# Fitting a minibinder to a helix and its neighboring strand on N-acetylglucosamine-6-phosphate isomerase

This site on N-acetylglucosamine-6-phosphate isomerase posed a problem of mixed chemistry. A helix offered small and nonpolar side chains to pack against, while charged residues and polar backbone lay close by. A binder had to cover the greasy surface without stripping water from polar groups and leaving them unpartnered.

Target sequence: MTPRTICLHGPESTGKSTLAPRLAAHLGGEVAEEYGREYAEARGIDFTMQDLVEIARTHDAGVQTMLAAGLTPLILDTDPLMTAVWADMLFGRRDPWFDAWNDTADLYLLFDIDLPWVADGTRMFGEPAQRQRFFDLSKAELERRGVRWALVSGEDEARWQSVLRAVEAAS

Starting minibinder, 74 residues: QRPITPEDVRELAYIGQQYARAKYRARGDAPSGLTREEIREGLERVREFLEKNDYPPVREALRRYRELLEELLR

Modelled complex:
């Protein structure tokens, strides 16, 4: 049975926002778009811990509203687990809200850093060592939370096929 | 009832997000950044959504959101 919620997880420049609408269309579902982009534009890119908590809980509220409306399968372009990784990267610690949040998705797709970094003015941690650390923390978060997840890798259509295999295996 | 559209989906996500921010502000919880202009826009959008759509699972929540925004503007 197709997972009701599928969250795209992992570092920037890994193809999440490109593949989210494609996957939603393929499954006959919808996308919950990443909230933090609008928030960053409104406040700039100098986040505080309070900004991250507000981003995460506001994004989650949108997701819960869509789920309450019956909009499934729902493809989440990230969720609070990714925002918690941002907190760890920026501050070396996280607000307790992140560990208390537990409305995890049915399936997480961890996007590998096997694609080139692409700067867009709001993206951070593009240096190779930083990008690797972000990925490692992203994977560790999924492992720590005990959620179902699969790695997505490859380029172009191979990456799409990697997504399809992961979703099929979880169905 | 009419079929939900992609625009309706985006509108529901927006409404849910702004409702959470309005609740945080009303409780004196950590600053939400919600401005009076955002409250006015949110009120206009939720009123329009409720006039145009009837989605029973969220109907009462959206009515409460409208009432909260009306109170915040007083």
């Amino acid at each position: 049975m197709t997972p009701r919620t599928i969250c795209l997880h992992g570092p920037e420049s890994t193809g999440k926002s490109t593949l989210a609408p494609r996957l939603a269309a393929h499954l006959g579902g919808e996308v919950a778009e990443e909230y933090g982009r609008e928030y960053a534009e409104a406040r700039g890119i100098d986040f505080t811990m309070q900004d991250l908590v507000e981003i995460a809980r506001t994004h989650d509220a949108g997701v819960q509203t869509m789920l309450a409306a019956g909009l499934t399968p729902l493809i989440l372009d990230t969720d609070p687990l990714m925002t918690a990784v941002w907190a760890d990267m920026l501050f070396g610690r996280r607000d307790p809200w992140f560990d208390a949040w537990n409305d995890t998705a049915d399936l997480y797709l961890l996007f590998d850093i096997d694609l080139p970094w692409v700067a867009d003015g709001t993206r951070m941690f593009g240096e190779p060592a930083q990008r690797q650390r972000f990925f490692d923390l992203s994977k560790a978060e999924l492992e720590r939370r005990g959620v179902r997840w699969a790695l997505v890798s490859g380029e172009d259509e191979a990456r799409w096929q990697s997504v399809l295999r992961a979703v099929e295996a979880a169905s | 009832q009419r079929p939900i559209t992609p625009e309706d989906v985006r509108e529901l996500a927006y409404i849910g997000q702004q409702y959470a921010r309005a609740k945080y502000r009303a409780r004196g919880d950590a600053p939400s950044g919600l401005t009076r202009e955002e409250i006015r826009e949110g009120l206009e959008r939720v009123r329009e959504f409720l006039e145009k759509n009837d989605y029973p699972p969220v109907r009462e929540a959206l009515r409460r959101y409208r009432e909260l925004l009306e109170e915040l503007l007083r």

All structures and changes in binding were computed, and none was measured at the bench.

In the starting model, the binder's first helix ran across the site, from V9 against target E30 and L71 to Y24 against target R57. The following loop reached target Q50 and R57, and V58 in the binder's third helix rested on target A68 and A69. Each mutant was made from the best design so far.

## 1. Y24F

The predicted outcome of Y24F was a loss of binding. Tyrosine and phenylalanine both packed against target R57 from the first helix. The swap removed only a hydroxyl, and the contacts did not explain its cost. Tyrosine stayed.

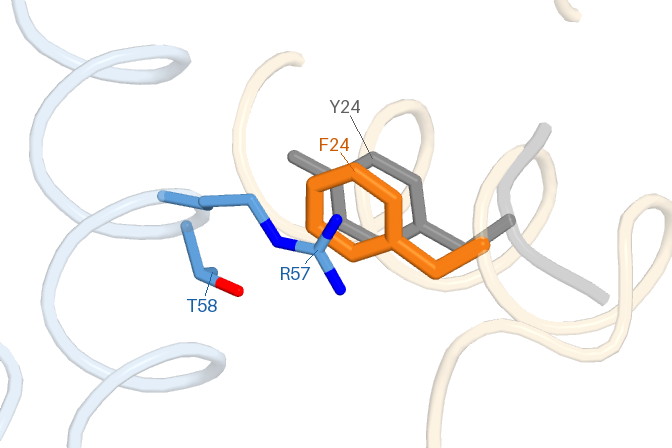
Y24F beside target R57 and T58, with the old side chain in gray, the new one in orange and target residues in blue. Throughout, dashed lines are the polar contacts of just the one model drawn; a bond that most other predictions lack is treated as absent in the text.

## 2. Y24I

For Y24I, computed binding fell short of the starting design. The binder adopted a different pose, with isoleucine against target T65, A69 and L71, whereas tyrosine had lain on R57. The branched aliphatic side chain may have preferred that more hydrophobic patch. The swap was dropped.

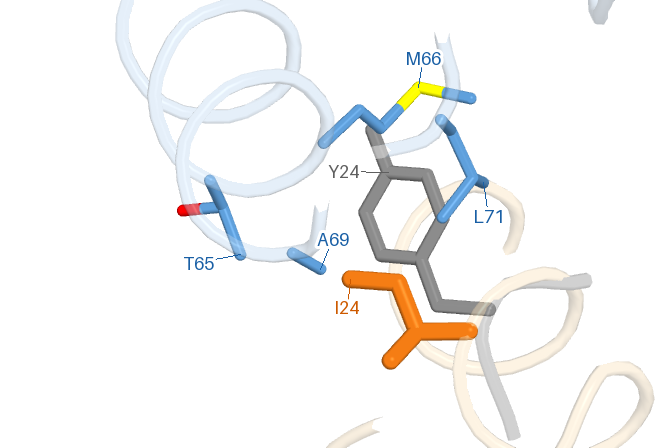
Y24I with target T65, M66, A69 and L71, the old binder laid onto the new pose.

## 3. A13Q

With A13Q, the predicted affinity improved. Alanine, in the first helix, had reached only target M66. Glutamine kept that contact, added packing on target A32 and G62, and hydrogen-bonded to the backbone of target E33. It probably suited the spot because its methylenes could cover nonpolar surface while its amide found a polar partner. Binder L12 loosened its hold on target T65, but the mutant became the best design so far.

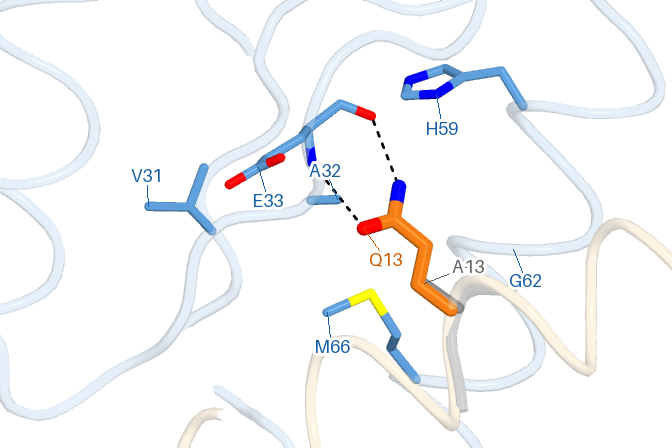
A13Q among target A32, E33, G62 and M66.

## 4. D29N

D29N compromised the modelled affinity. From the loop after the first helix, aspartate had formed a salt bridge and a backbone hydrogen bond with target R57. Asparagine made neither and only grazed target Q50. Losing the charge that attracted the arginine was the likely cause, and D29 was retained.

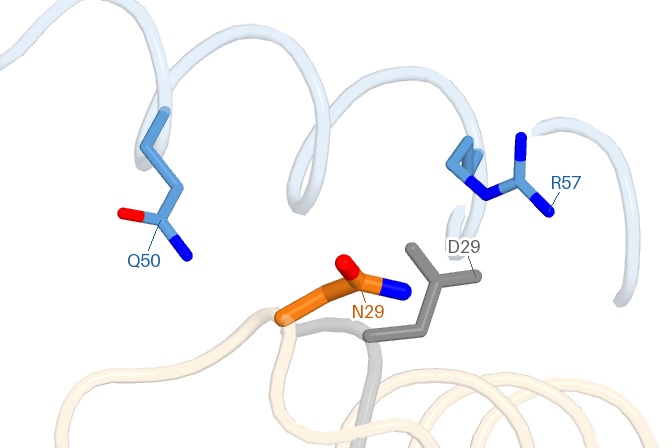
D29N with target Q50 and R57.

## 5. L12H

The outcome of L12H was a large loss of predicted binding. Leucine had sat on the first helix in light contact with target T65, A69 and L71. The mutant could not be placed reliably, so there were no new contacts to read. A polar imidazole may have been a poor match for this largely nonpolar patch. Leucine stayed.

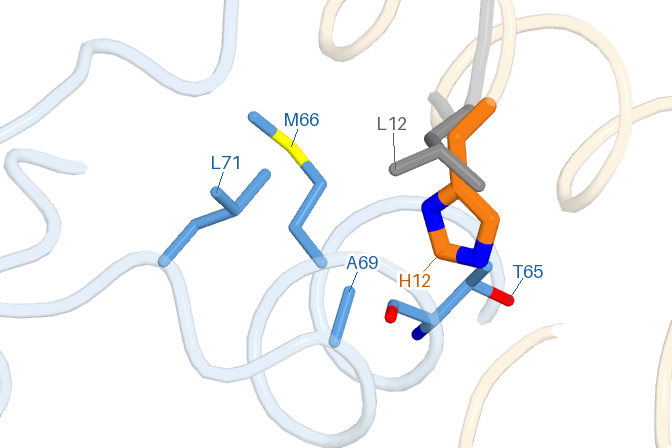
L12H laid onto the earlier design's pose, near target T65, M66, A69 and L71.

## 6. G16N

For G16N, computed binding fell far below the best design so far. Glycine had skimmed target A61, G62 and T65, where the binder's first helix passed the target helix, and asparagine left no trustworthy pose. The helices probably approached too closely to admit that side chain, so glycine remained.

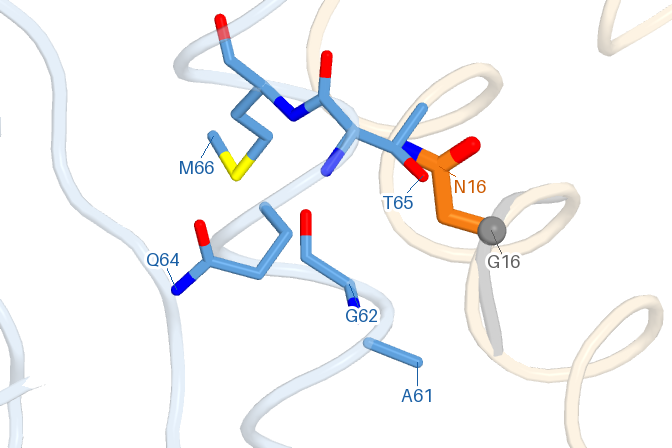
G16N laid onto the earlier design's pose, facing target A61, G62 and T65.

## 7. R21E+P31S

With R21E+P31S, the predicted affinity declined sharply. R21 in the first helix had packed against target T58, and P31 in the loop against target Q50, but the mutant had no well-defined placement. Glutamate might have been repelled by nearby target E54, and serine might have loosened the loop. The two effects could not be separated, and neither swap was kept.

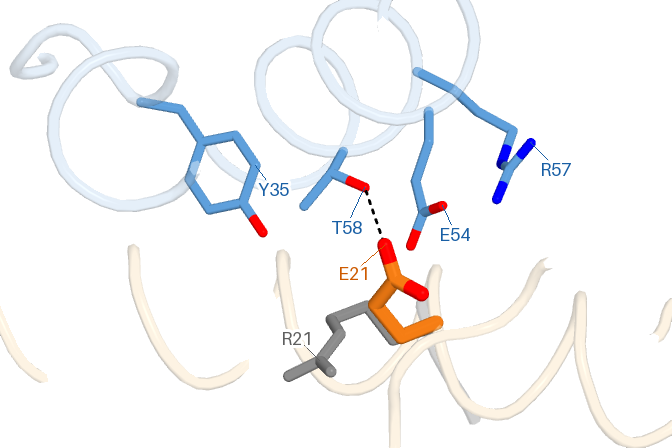
R21E with target Y35, E54, R57 and T58.

## 8. Q13M

Q13M severely compromised the modelled affinity. Methionine preserved the packing on target A32, G62 and M66 and even added V63, but the hydrogen bond to the target E33 backbone disappeared. Since the two side chains are similar in size, this suggested that the amide mattered more than extra hydrophobic contact. Glutamine stayed.

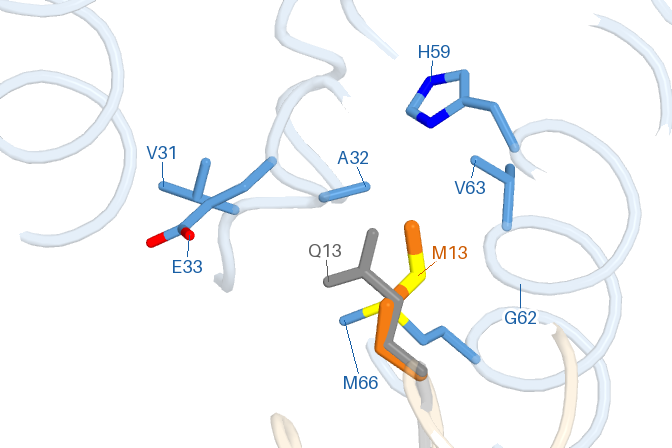
Q13M among target A32, E33, G62, V63 and M66.

## 9. L12T+Q17N

The predicted outcome of L12T+Q17N was a large loss of binding. On the first helix, L12 had brushed target T65, A69 and L71, while Q17 had lain against target Y35 and T58. No dependable pose emerged for the mutant. Both replacements were shorter and less favorable to a helix, so either could have cost reach or stability. Both were discarded.

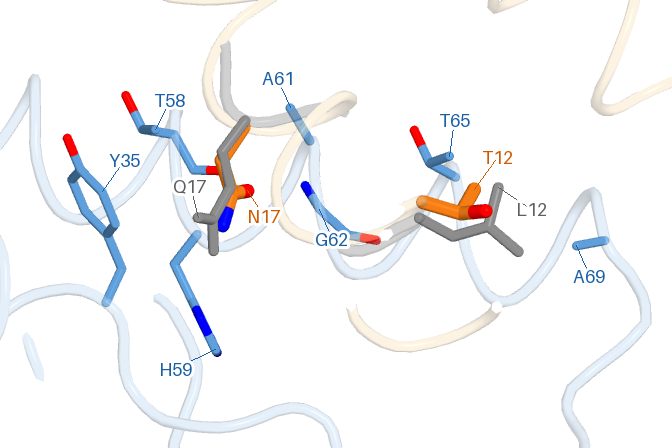
L12T+Q17N laid onto the earlier design's pose, with target Y35, T58, T65 and A69.

## 10. P6S

For P6S, computed binding showed a gain over the best design so far. Neither proline nor serine, near the start of the first helix, held a consistent contact with the target, so the interface offered no direct explanation. The swap may have let the first turn settle differently. It was carried forward alongside A13Q.

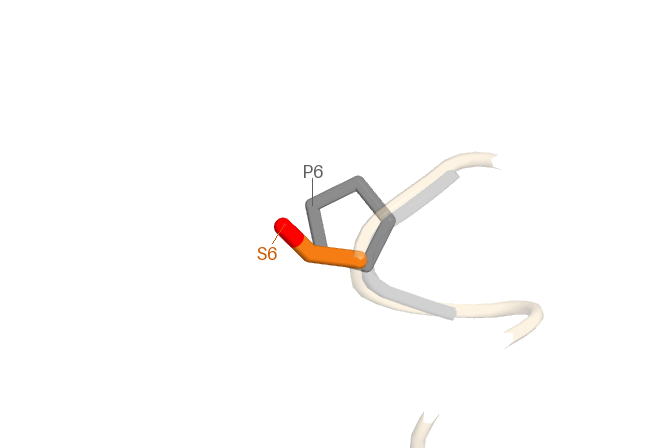
P6S, with no target residue close enough to be drawn.

## 11. P31G

With P31G, the predicted affinity held roughly steady. Proline's packing against target Q50 gave way to a glancing contact between glycine and target E54. The ring therefore seemed to contribute little in this loop, but with no gain, proline was kept.

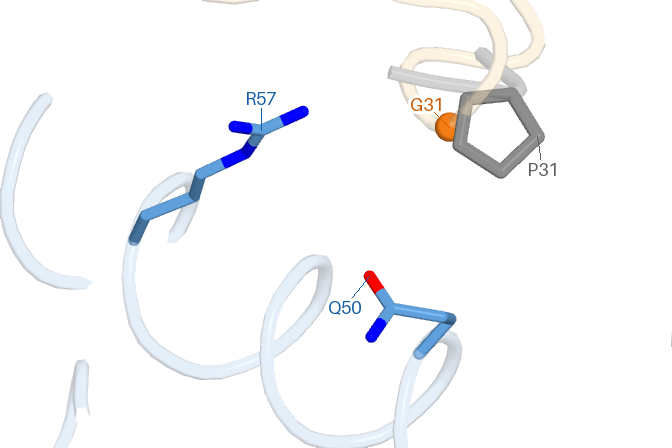
P31G with target Q50 and R57.

## 12. V9A+Y24A

V9A+Y24A improved the modelled affinity. Both swaps trimmed the first helix. Position 9 kept its packing on target E30 but lost L71, while position 24 gave up target R57 and had no lasting contact. Meanwhile, binder S6 gained a hydrogen bond to target E30.

Smaller, helix-friendly side chains may have let the helix seat better, although neither swap could be credited alone. Despite the earlier losses with phenylalanine and isoleucine, tyrosine was dispensable in this setting. Both alanines were carried forward.

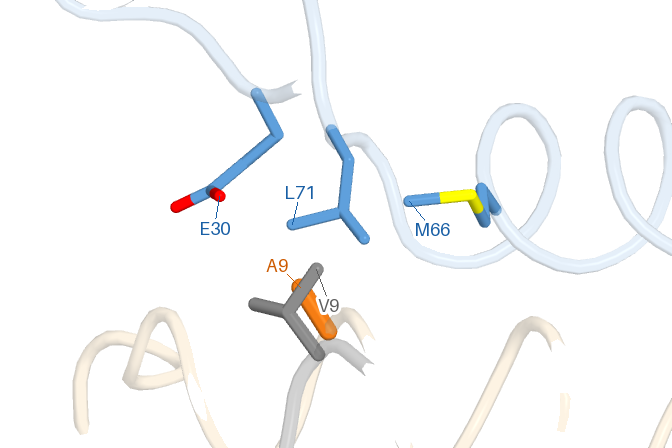
V9A with target E30, M66 and L71.

## 13. S32E+P57L

The outcome of S32E+P57L was a loss of predicted binding. In the binder's loop, serine had only grazed target E54, whereas glutamate packed against target R43 and formed a salt bridge with it. In the third helix, leucine brushed target A68 just as proline had, and elsewhere binder I4 gained packing on target A69. These added contacts did not account for the decline, and the pair was dropped.

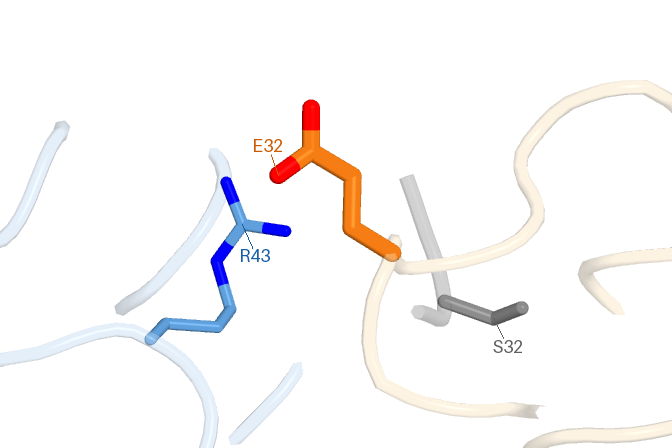
S32E with target R43, the old binder laid onto the new pose.

## 14. G42A

For G42A, computed binding was about level with the best design so far. Neither residue engaged the target consistently from this position in the second helix. Binder Y65 gained a hydrogen bond to target T65, with no evident net benefit. Glycine stayed.

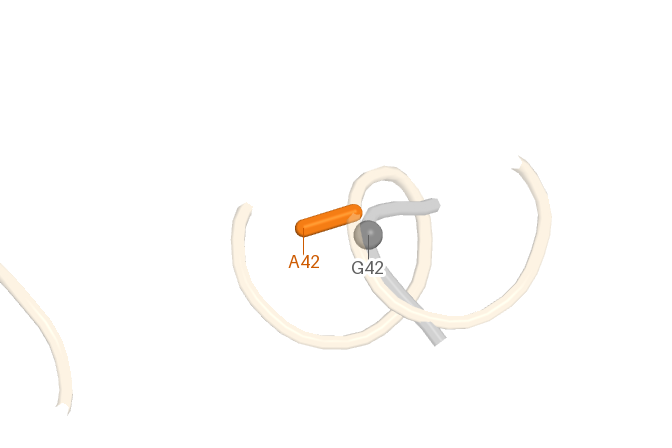
G42A, with no target residue near enough to be shown.

## 15. S32G+Y55D

With S32G+Y55D, the predicted affinity improved. Both positions lay in binder loops. Glycine lost serine's faint contact with target E54, and position 55 had no stable target contact before or after.

The packing changed along the binder's third helix instead. Binder V58 left target A68 and A69, binder P57 settled on target A69, and binder A61 met both alanines. Altered loop geometry may have allowed this shift, though which swap drove it was unresolved. Both were kept.

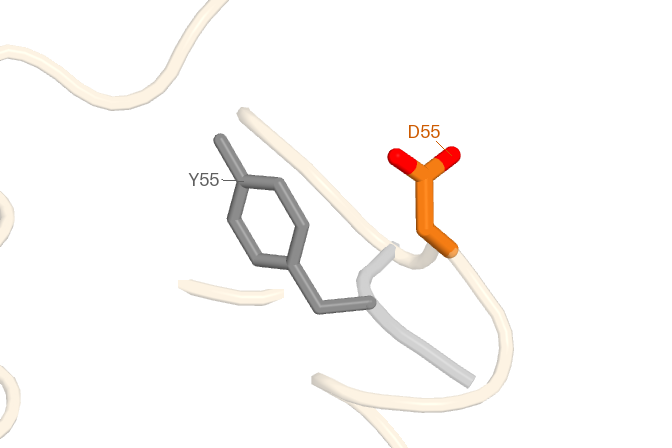
Y55D, with no target residue within drawing range.

## 16. A9M+Q13S

A9M+Q13S severely compromised the modelled affinity. On the first helix, A9 had rested on target E30, while Q13 had packed on target A32, G62 and M66 and bonded to the E33 backbone. The mutant could not be positioned with confidence. Serine was probably too short to replace glutamine, and methionine may have crowded its site, but the effects were not isolated. Neither swap was kept.

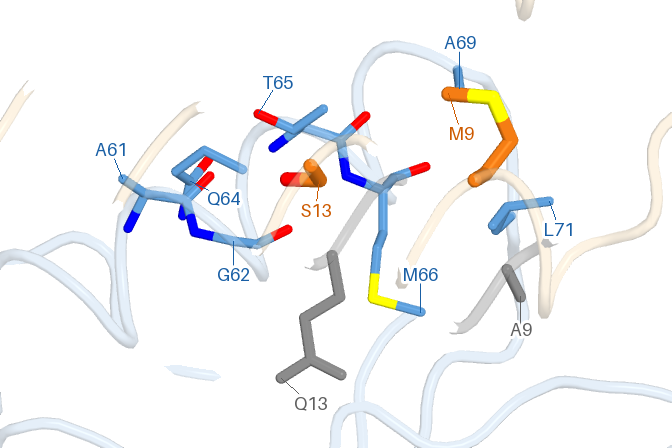
A9M+Q13S laid onto the earlier design's pose, near target G62, T65, M66, A69 and L71.

## What this target wants from a binder

The best design overall was mutant 15, carrying P6S+V9A+A13Q+Y24A+S32G+Y55D. Its predicted binding was far better than that of the start, and its interface was modelled with confidence.

Final sequence: QRPITSEDARELQYIGQQYARAKARARGDAPGGLTREEIREGLERVREFLEKNDDPPVREALRRYRELLEELLR

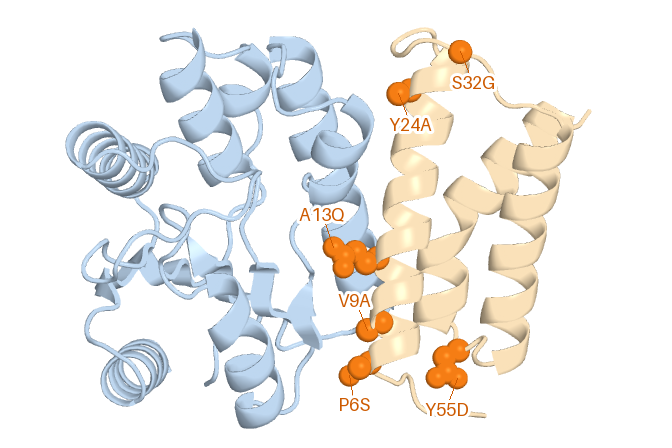
The whole final complex, with the target in pale blue, the binder in pale orange and side chains that differ from the start as orange spheres.

The predictions favored an interface carried by the binder's first helix. The clearest preference was glutamine at position 13, long enough to pack on target A32, G62 and M66 and able to hydrogen-bond to the E33 backbone. Small residues suited the area around target E30, with binder S6 supplying a hydrogen bond and A9 packing. Long polar side chains covered other parts of the site, with binder R10 on target E33, Q17 on target Y35 and T58, and R21 on target T58. Nonpolar contacts completed the surface, with binder I4 on target L71 and the compact binder P57 and A61 over the target's A68 and A69 patch.

The predictions also favored keeping leucine at binder position 12, glycine at 16 and aspartate at 29, although the salt bridge to target R57 was not among the final contacts. They argued against histidine at 12, added bulk at 16 and loss of the amide at 13. Shortening Q17, reversing the charge of R21 and enlarging A9 looked risky too, though each was tried only in a pair. An extra salt bridge or hydrophobic contact did not guarantee better predicted binding, while swaps with little or no target contact sometimes improved it.